The target is a host attachment protein from a Chlamydiia bacterium.

Target sequence: MTKIWVLIADSSHAEIVEVEGMGKTIHILKHFEHKKSRAKNLHLEADRPGHTNDPVGGQRHAMEPKSHPHDHERQLFATQLIEALDKAHQDKRFEQFAIIAPPTFLGDLNHSMPKQLKSALLREINHDIITIPDQKKRHDLMCKYLDLWNH

Starting minibinder sequence: SMEETVERILEFAKRNPEKVRKIVKRIKARKGLSKSEKYNLLYNVLYYAVENGEDADLEKAEDLALDFLFGDEEDEEFLRELAEKVKKIIQ

Predicted starting complex, target first:
């Protein structure tokens, strides 16, 4: 049964999923968030334990970006993601993988990607689907773009 | 969102206190990891659990999460606060 890993990412969020059986089985392995955004989100929710009714604003770190440092921070995030994939590939967690990300961020990911890891890359798909909050819809699109499970 | 994920982690701990207590003990006992790295490992294991279902194998998740640990520069304050909330729930 073929197993691949898929990186679904943009400049702010990413997830790594494991896909088996041409998309019949999907496991979410890890979520990544740009570190400045993570610290801010936790502070917003640091209330009393057990109070969980806060309205979900849906704001995904809509804070205005800083000017010149964004490119550096975005590139660091891409390097972080590539290093995670490279480590896992070296540990033989997967043999092949795919990436789904918007074009600018795909460029950053490719810039950081060592040749050995690149040789395991099956597909690059230019779409920003990490922003889709419904996990099933996001993964259905992933499978569609990768020509996997076609339900 | 990260807020939704944290809430799901805390709810998982409430529903599965023995399972979470067991994994917390395993992580605390590990040698060769800093306190910050242990917090990060706990977060990754619990994230795996909430995304993959109540019957997720947390020991298997721990093994996988070790590969992500050294390339992941998470905010230590976030990780510590999450770990403290989890510990209060499973007391």

All structures and binding outcomes here are computed predictions, not measurements.

## Trial 1

Q: How does Leu64 to Ile, in the binder's fourth helix, rate as an edit to the starting design?

A: Beneficial, the prediction says. Leucine packs against the target's Trp5, Leu29 and Arg93, while isoleucine keeps only the first two. Binder Asp63 loses its salt bridge to Arg93, but binder Asn52, Asp67 and Phe70 gain packing on target Ile28, Lys87 and Glu83, respectively. The different branching may let the binder settle more snugly. This becomes the template, the running best on which edits are made.

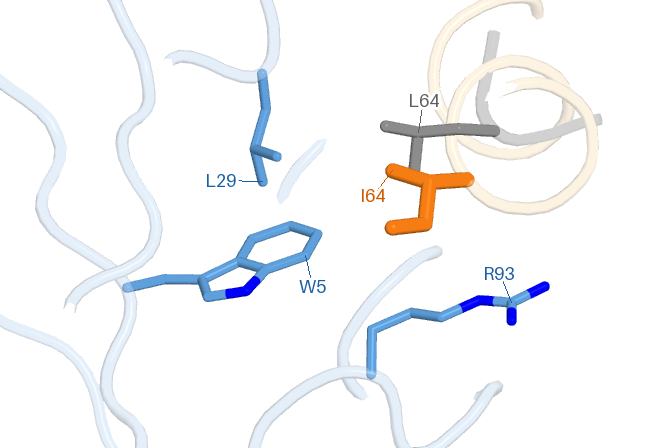
Leu64 to Ile beside target Trp5, Leu29 and Arg93, with the old side chain gray, the new one orange and target residues blue. Only one of the repeated predictions is pictured each time, with dashes for its possible hydrogen bonds; the text counts only contacts that most of the models share.

## Trial 2

Q: Does Glu73 to Asp, in a binder loop, improve, impair or maintain binding?

A: It likely maintains predicted binding. Glu73 rests against target Lys35 and shares a backbone hydrogen bond with it, whereas the shorter aspartate makes no lasting contact. That link appears dispensable. The template is unchanged.

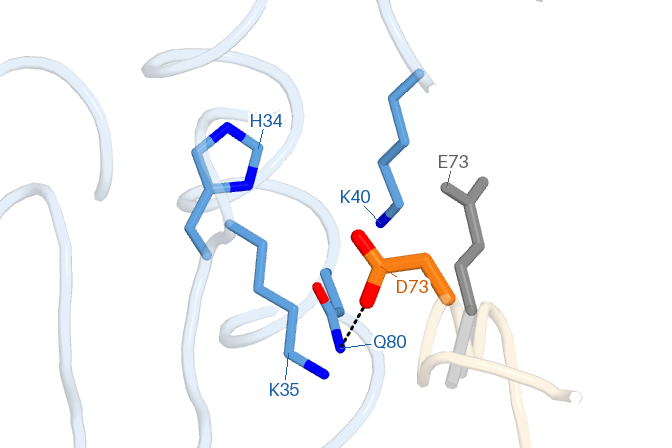
Glu73 to Asp, with target His34, Lys35, Lys40 and Gln80.

## Trial 3

Q: Keep, cut or indifferent: Asn52 to Ala, in the binder's third helix?

A: Cut; predicted binding worsens sharply. Asn52 packs against target His27 and Ile28 and hydrogen-bonds to the backbone of Ile28. Alanine's side chain cannot make that bond, and the variant has no reliable docked position. The amide probably anchors this helix to the target's strand.

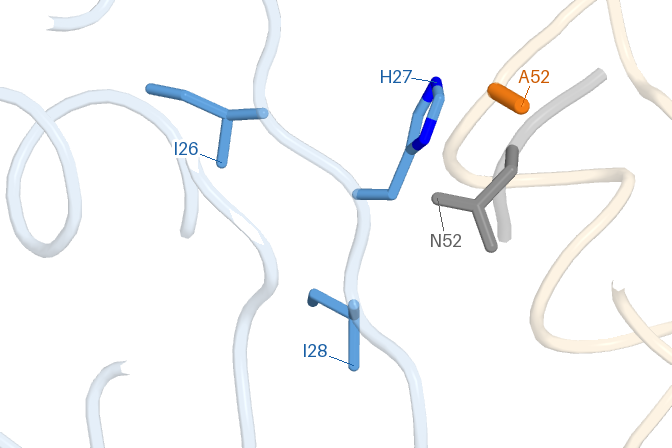
Asn52 to Ala, with target Ile26, His27 and Ile28.

## Trial 4

Q: How do Phe68 to Tyr, in the binder's fourth helix, and Phe70 to His, in the following loop, rate together?

A: Very harmful, by prediction, so neither is kept. Phe68 sits in a largely nonpolar patch formed by target Trp5, Ile16, Leu29, Lys30, Phe32 and Ala84, and Phe70 leans on target Glu83. With both rings more polar, no dependable complex emerges. Burying a hydroxyl could be costly, but this trial cannot separate the edits.

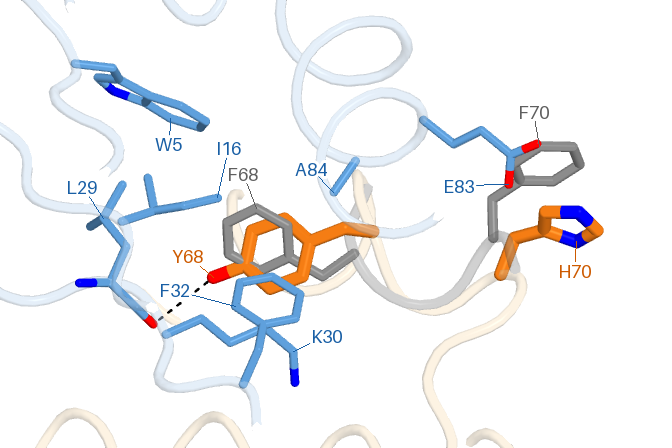
Phe68 to Tyr and Phe70 to His, with target Trp5, Ile16, Leu29, Lys30, Phe32, Glu83 and Ala84.

## Trial 5

Q: Is Asn52 to Gly, in the binder's third helix, likely to improve, impair or maintain binding?

A: It is predicted to impair binding severely, and is dropped. Glycine has no side chain to pack on target His27 and Ile28 or bond to the Ile28 backbone, and the binder's placement becomes uncertain. Glycine can also loosen a helix, but alanine favors helices and fares badly too, so the missing amide is the likelier cause.

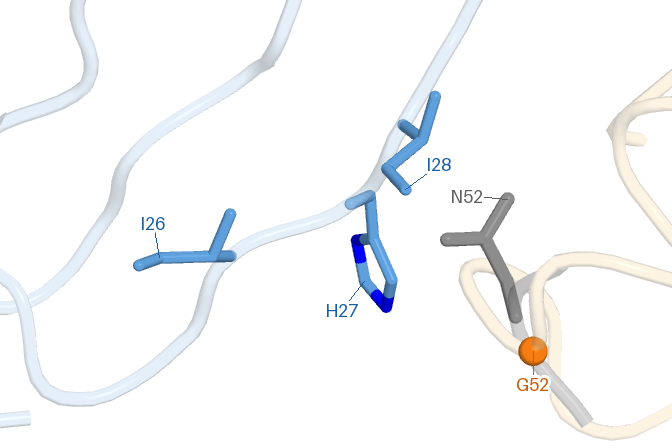
Asn52 to Gly overlaid on the template's pose, with target Ile26, His27 and Ile28.

## Trial 6

Q: What is the call on Glu51 to Leu, in the binder's third helix, with Phe68 to Asp, in its fourth?

A: Cut; modelled binding is far worse. In the template, Glu51 packs on target Ile28 and Phe68 fills the patch around target Trp5 and Leu29. The variant settles into no convincing arrangement. A charge in that greasy patch is a plausible cause, though neither edit is tested alone.

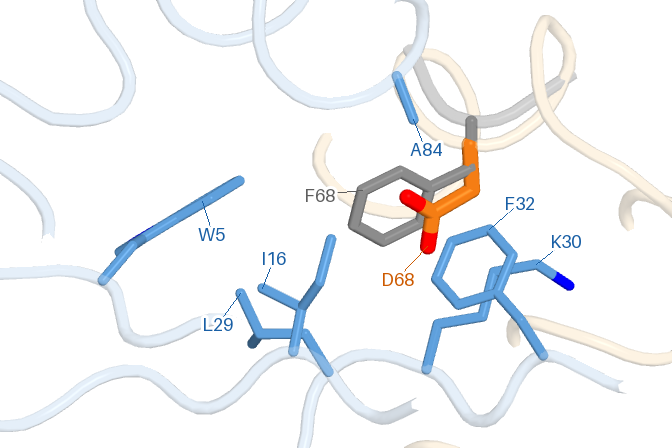
Phe68 to Asp overlaid on the template's pose, with target Trp5, Ile16, Leu29, Lys30, Phe32 and Ala84.

## Trial 7

Q: How does Glu51 to Asp, in the binder's third helix, rate?

A: Most likely neutral for predicted binding. Aspartate still packs on target Ile28 and adds a hydrogen bond to target His31. Meanwhile, binder Tyr47, Asn52 and Phe70 lose packing on target Lys30, Ile28 and Glu83, respectively. The gain and losses may cancel, and the template keeps Glu51.

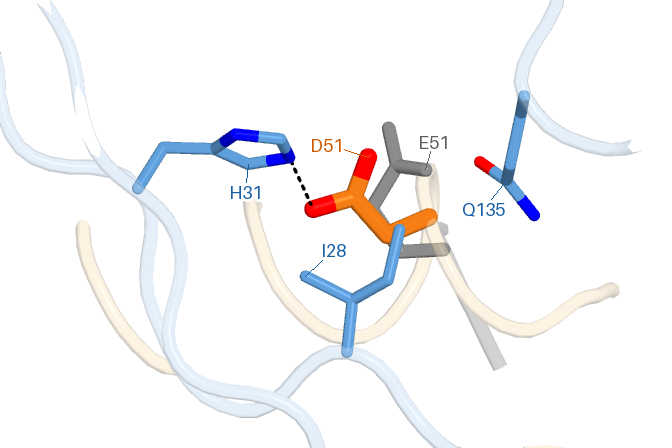
Glu51 to Asp, with target Ile28, His31 and Gln135.

## Trial 8

Q: Does Phe68 to Tyr alone, in the binder's fourth helix, improve, impair or maintain binding?

A: It greatly impairs predicted binding, and is discarded. Phenylalanine nestles among target Trp5, Ile16, Leu29, Lys30, Phe32 and Ala84, yet one added hydroxyl leaves the binder without a trustworthy pose. The patch probably lacks room or a bonding partner for it. This edit would suffice to explain trial 4, leaving the effect of His70 unknown.

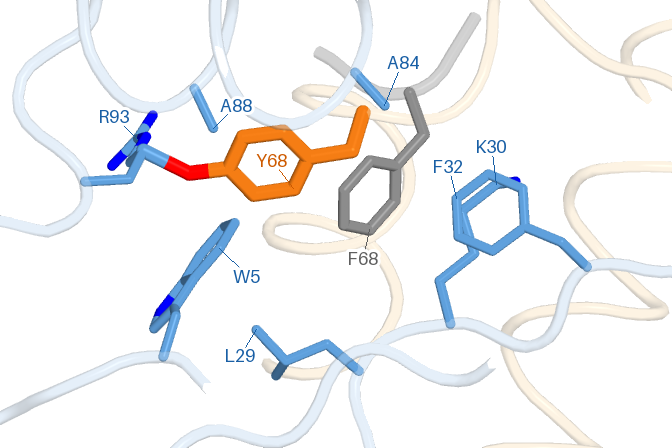
Phe68 to Tyr, with target Trp5, Leu29, Lys30, Phe32, Ala84, Ala88 and Arg93.

## Trial 9

Q: Keep, cut or indifferent: Asp63 to Asn, in the binder's fourth helix?

A: Indifferent; computed binding is about flat. Both residues share a backbone hydrogen bond with target Arg93, so the charge seems to matter little. Binder Phe70 shifts from target Glu83 to Lys87, and binder Lys60 comes near the like charge of target Lys3. The template retains Asp63.

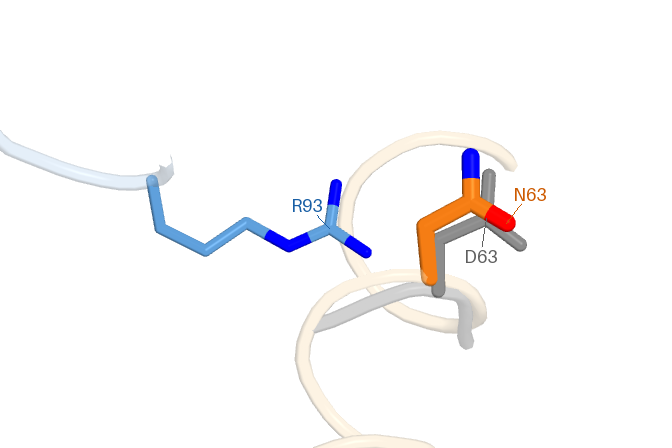
Asp63 to Asn, with target Arg93.

## Trial 10

Q: How does Phe68 to Leu, in the binder's fourth helix, rate?

A: Beneficial, according to the prediction. Leucine keeps the packing on target Trp5, Ile16, Lys30 and Ala84, but lets go of Leu29 and Phe32 in this model. Binder Asp63 also loses its backbone hydrogen bond with target Arg93. Lost contacts do not explain a gain, but a smaller, more flexible nonpolar side chain may fit with less strain. Leu68 joins Ile64 in the template.

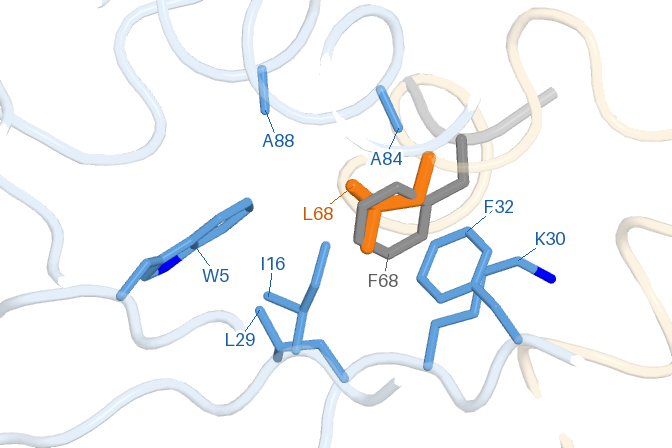
Phe68 to Leu, with target Trp5, Ile16, Leu29, Lys30, Phe32, Ala84 and Ala88.

## Trial 11

Q: Do Asp63 to Tyr and Leu68 to Tyr, both in the binder's fourth helix, improve, impair or maintain binding?

A: They are expected to impair it badly, and both are dropped. Asp63 only grazes target Arg93, while Leu68 sits against target Trp5, Ile16, Lys30 and Ala84. With two tyrosines, no credible docking is found. Tyr68 is the stronger suspect, given its effect alone in trial 8.

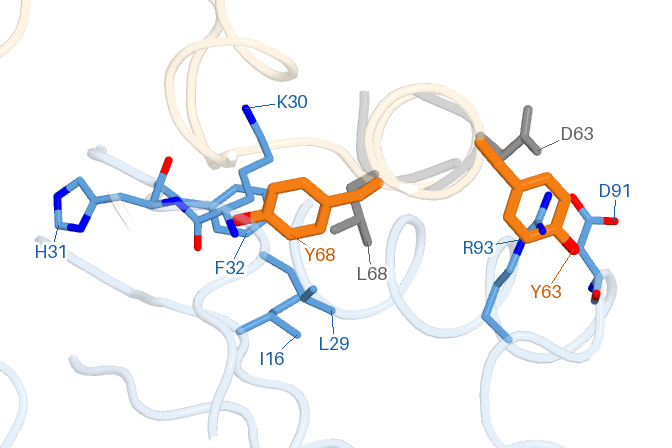
Leu68 to Tyr and Asp63 to Tyr overlaid on the template's pose, with target Ile16, Leu29, Lys30, His31, Phe32, Asp91 and Arg93.

## Trial 12

Q: What is the call on Tyr48 to Ala, in the binder's third helix, with Leu68 to Val, in its fourth?

A: Cut; predicted binding falls steeply. Tyr48 covers target Leu29, and Leu68 reaches into the neighboring patch by target Trp5. Shrinking both leaves the complex poorly defined. Too little nonpolar surface may remain, but either edit could be responsible.

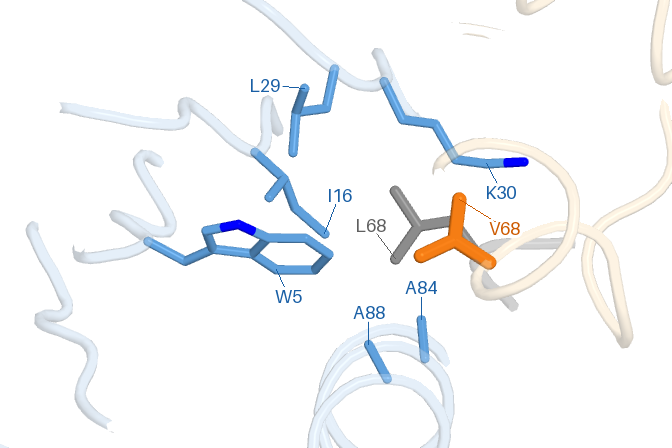
Leu68 to Val, with target Trp5, Ile16, Leu29, Lys30, Ala84 and Ala88.

## Trial 13

Q: How do Tyr47 to Ala, in the binder's third helix, and Phe70 to Val, in the loop after its fourth, rate together?

A: Beneficial, as modelled. Tyr47 packs on target Lys30 and His31, where alanine makes no regular contact. Val70 preserves phenylalanine's packing on target Glu83 and Lys87, and binder Tyr48 gains contact with target Ile28. Shedding bulk may help the surfaces meet, though neither edit can claim the credit alone. Both enter the template.

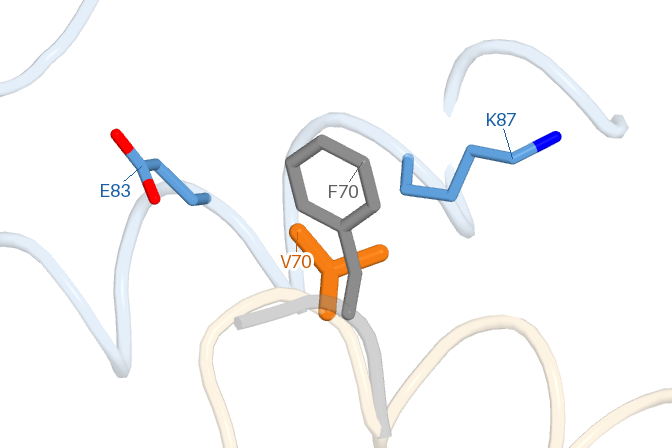
Phe70 to Val, with target Glu83 and Lys87.

## Trial 14

Q: Is Ile64 to Phe, in the binder's fourth helix, likely to improve, impair or maintain binding?

A: It roughly maintains predicted binding. The ring keeps contact with target Trp5 and Leu29 and also reaches Arg93. In exchange, binder Asp67 loses its salt bridge to target Lys87, and binder Asn52 and Leu68 lose packing on target Ile28 and Leu29, respectively. Extra bulk seems tolerated without being useful, so Ile64 stays.

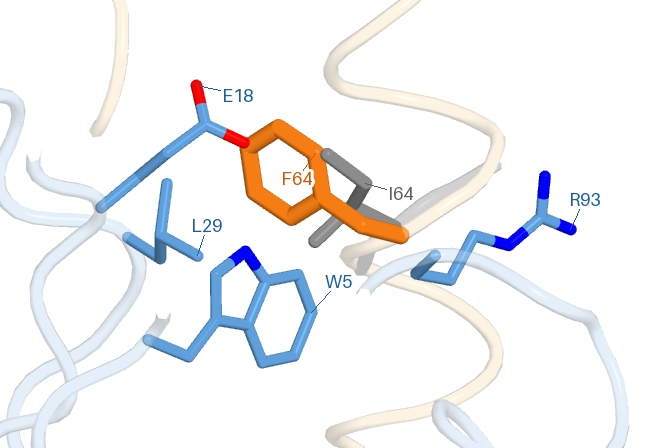
Ile64 to Phe, with target Trp5, Glu18, Leu29 and Arg93.

## Trial 15

Q: Keep, cut or indifferent: Asp67 to Glu, in the binder's fourth helix?

A: Cut; binding is predicted to be much worse. Aspartate forms salt bridges with target Lys87 and Arg93 and packs on Lys87, Ala88 and Asp91. Glutamate keeps the Arg93 bridge and packs on Arg93 and Asp91, but loses Lys87 and Ala88 while staying near Asp91's like charge. Binder Tyr48 and Leu68 also lose contact with target Ile28 and Trp5, respectively. The extra carbon probably misplaces the charge and nudges the interface apart.

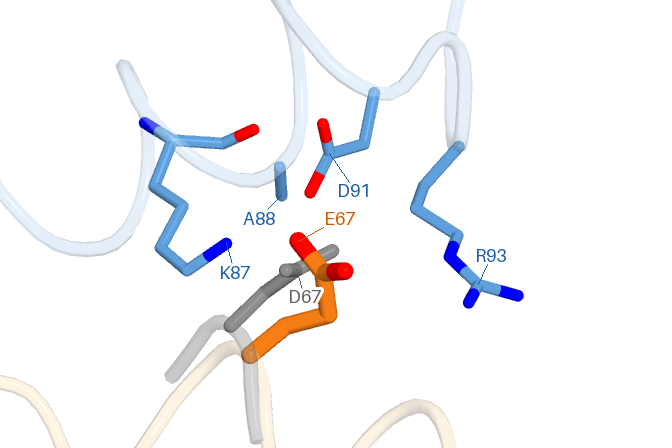
Asp67 to Glu, with target Lys87, Ala88, Asp91 and Arg93.

## Trial 16

Q: How do Leu68 to Gln, in the binder's fourth helix, and Glu73 to Asp, in the following loop, rate together?

A: Strongly harmful, the prediction says, so the template stands. Leu68 here packs on target Trp5, Leu29, Lys30 and Ala84, while Glu73 just brushes target Lys35. The variant cannot be placed with confidence. Since Asp73 was neutral on an earlier template, the polar glutamine in a nonpolar patch is the probable cause.

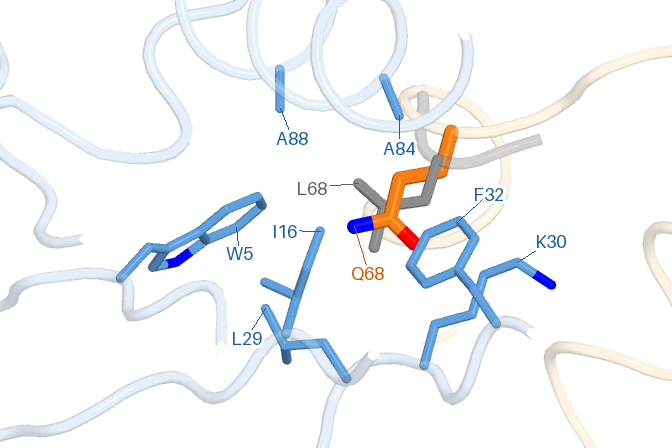
Leu68 to Gln overlaid on the template's pose, with target Trp5, Ile16, Leu29, Lys30, Phe32, Ala84 and Ala88.

## Trial 17

Q: Does Leu69 to Phe, in the binder's fourth helix, improve, impair or maintain binding?

A: It impairs predicted binding, and is not kept. Both side chains only skim target Lys30, so the effect is probably indirect. Binder Asn44 loses its hydrogen bond to Lys30, and binder Tyr48 and Leu68 lose packing on target Ile28 and Leu29, respectively. A new backbone hydrogen bond between Leu68 and Lys30, and packing of binder Val70 on target Gln80, apparently do not compensate.

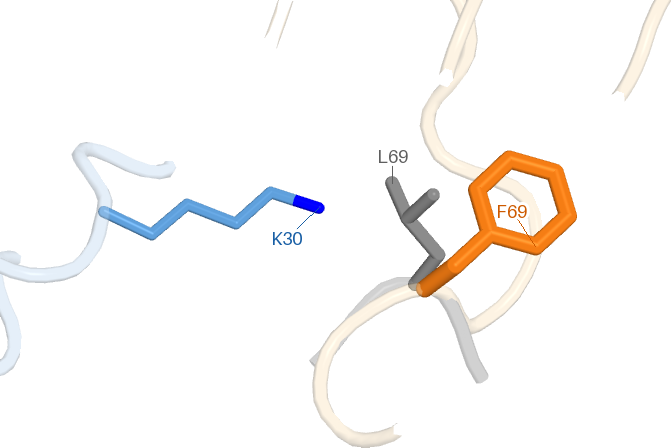
Leu69 to Phe, with target Lys30.

## The resulting design

The best design is the template from trial 13, carrying Tyr47 to Ala, Leu64 to Ile, Phe68 to Leu and Phe70 to Val. It is predicted to bind far better than the starting design, with a confidently modelled interface.

Final sequence: SMEETVERILEFAKRNPEKVRKIVKRIKARKGLSKSEKYNLLYNVLAYAVENGEDADLEKAEDIALDLLVGDEEDEEFLRELAEKVKKIIQ

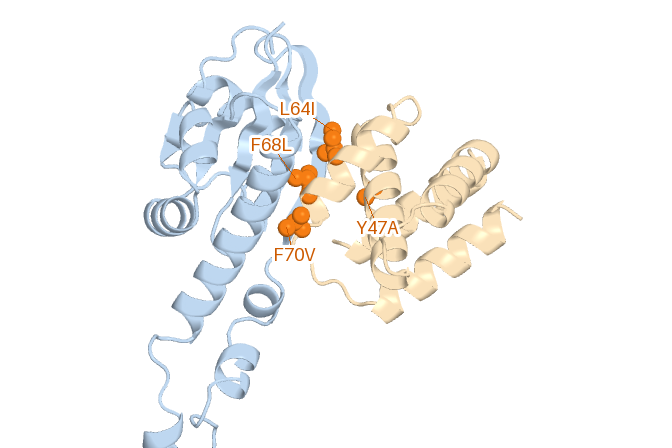
The final complex, with the target pale blue, the binder pale orange and the side chains that differ from the start as orange spheres.

## What this target wants

The predictions favor nonpolar side chains of moderate size against the target's Trp5 and Leu29: isoleucine at binder position 64, where phenylalanine does about as well, and leucine at 68. They also favor two precisely sized polar residues: Asn52, which bonds to the backbone of target Ile28, and Asp67, which bridges target Lys87 and Arg93.

Around these, binder Tyr48 covers target Ile28 and Leu29, binder Asn44 and Asp72 engage target Lys30, and binder Lys60 pairs with target Glu18, though none is tested alone. The smaller Ala47 and Val70 are favored as a pair, and conservative edits at 51, 63 and 73 make little predicted difference.

The predictions argue against tyrosine at 68, and probably other polar or charged residues there. They also disfavor removing the amide at 52, lengthening the acid at 67 and placing phenylalanine at 69.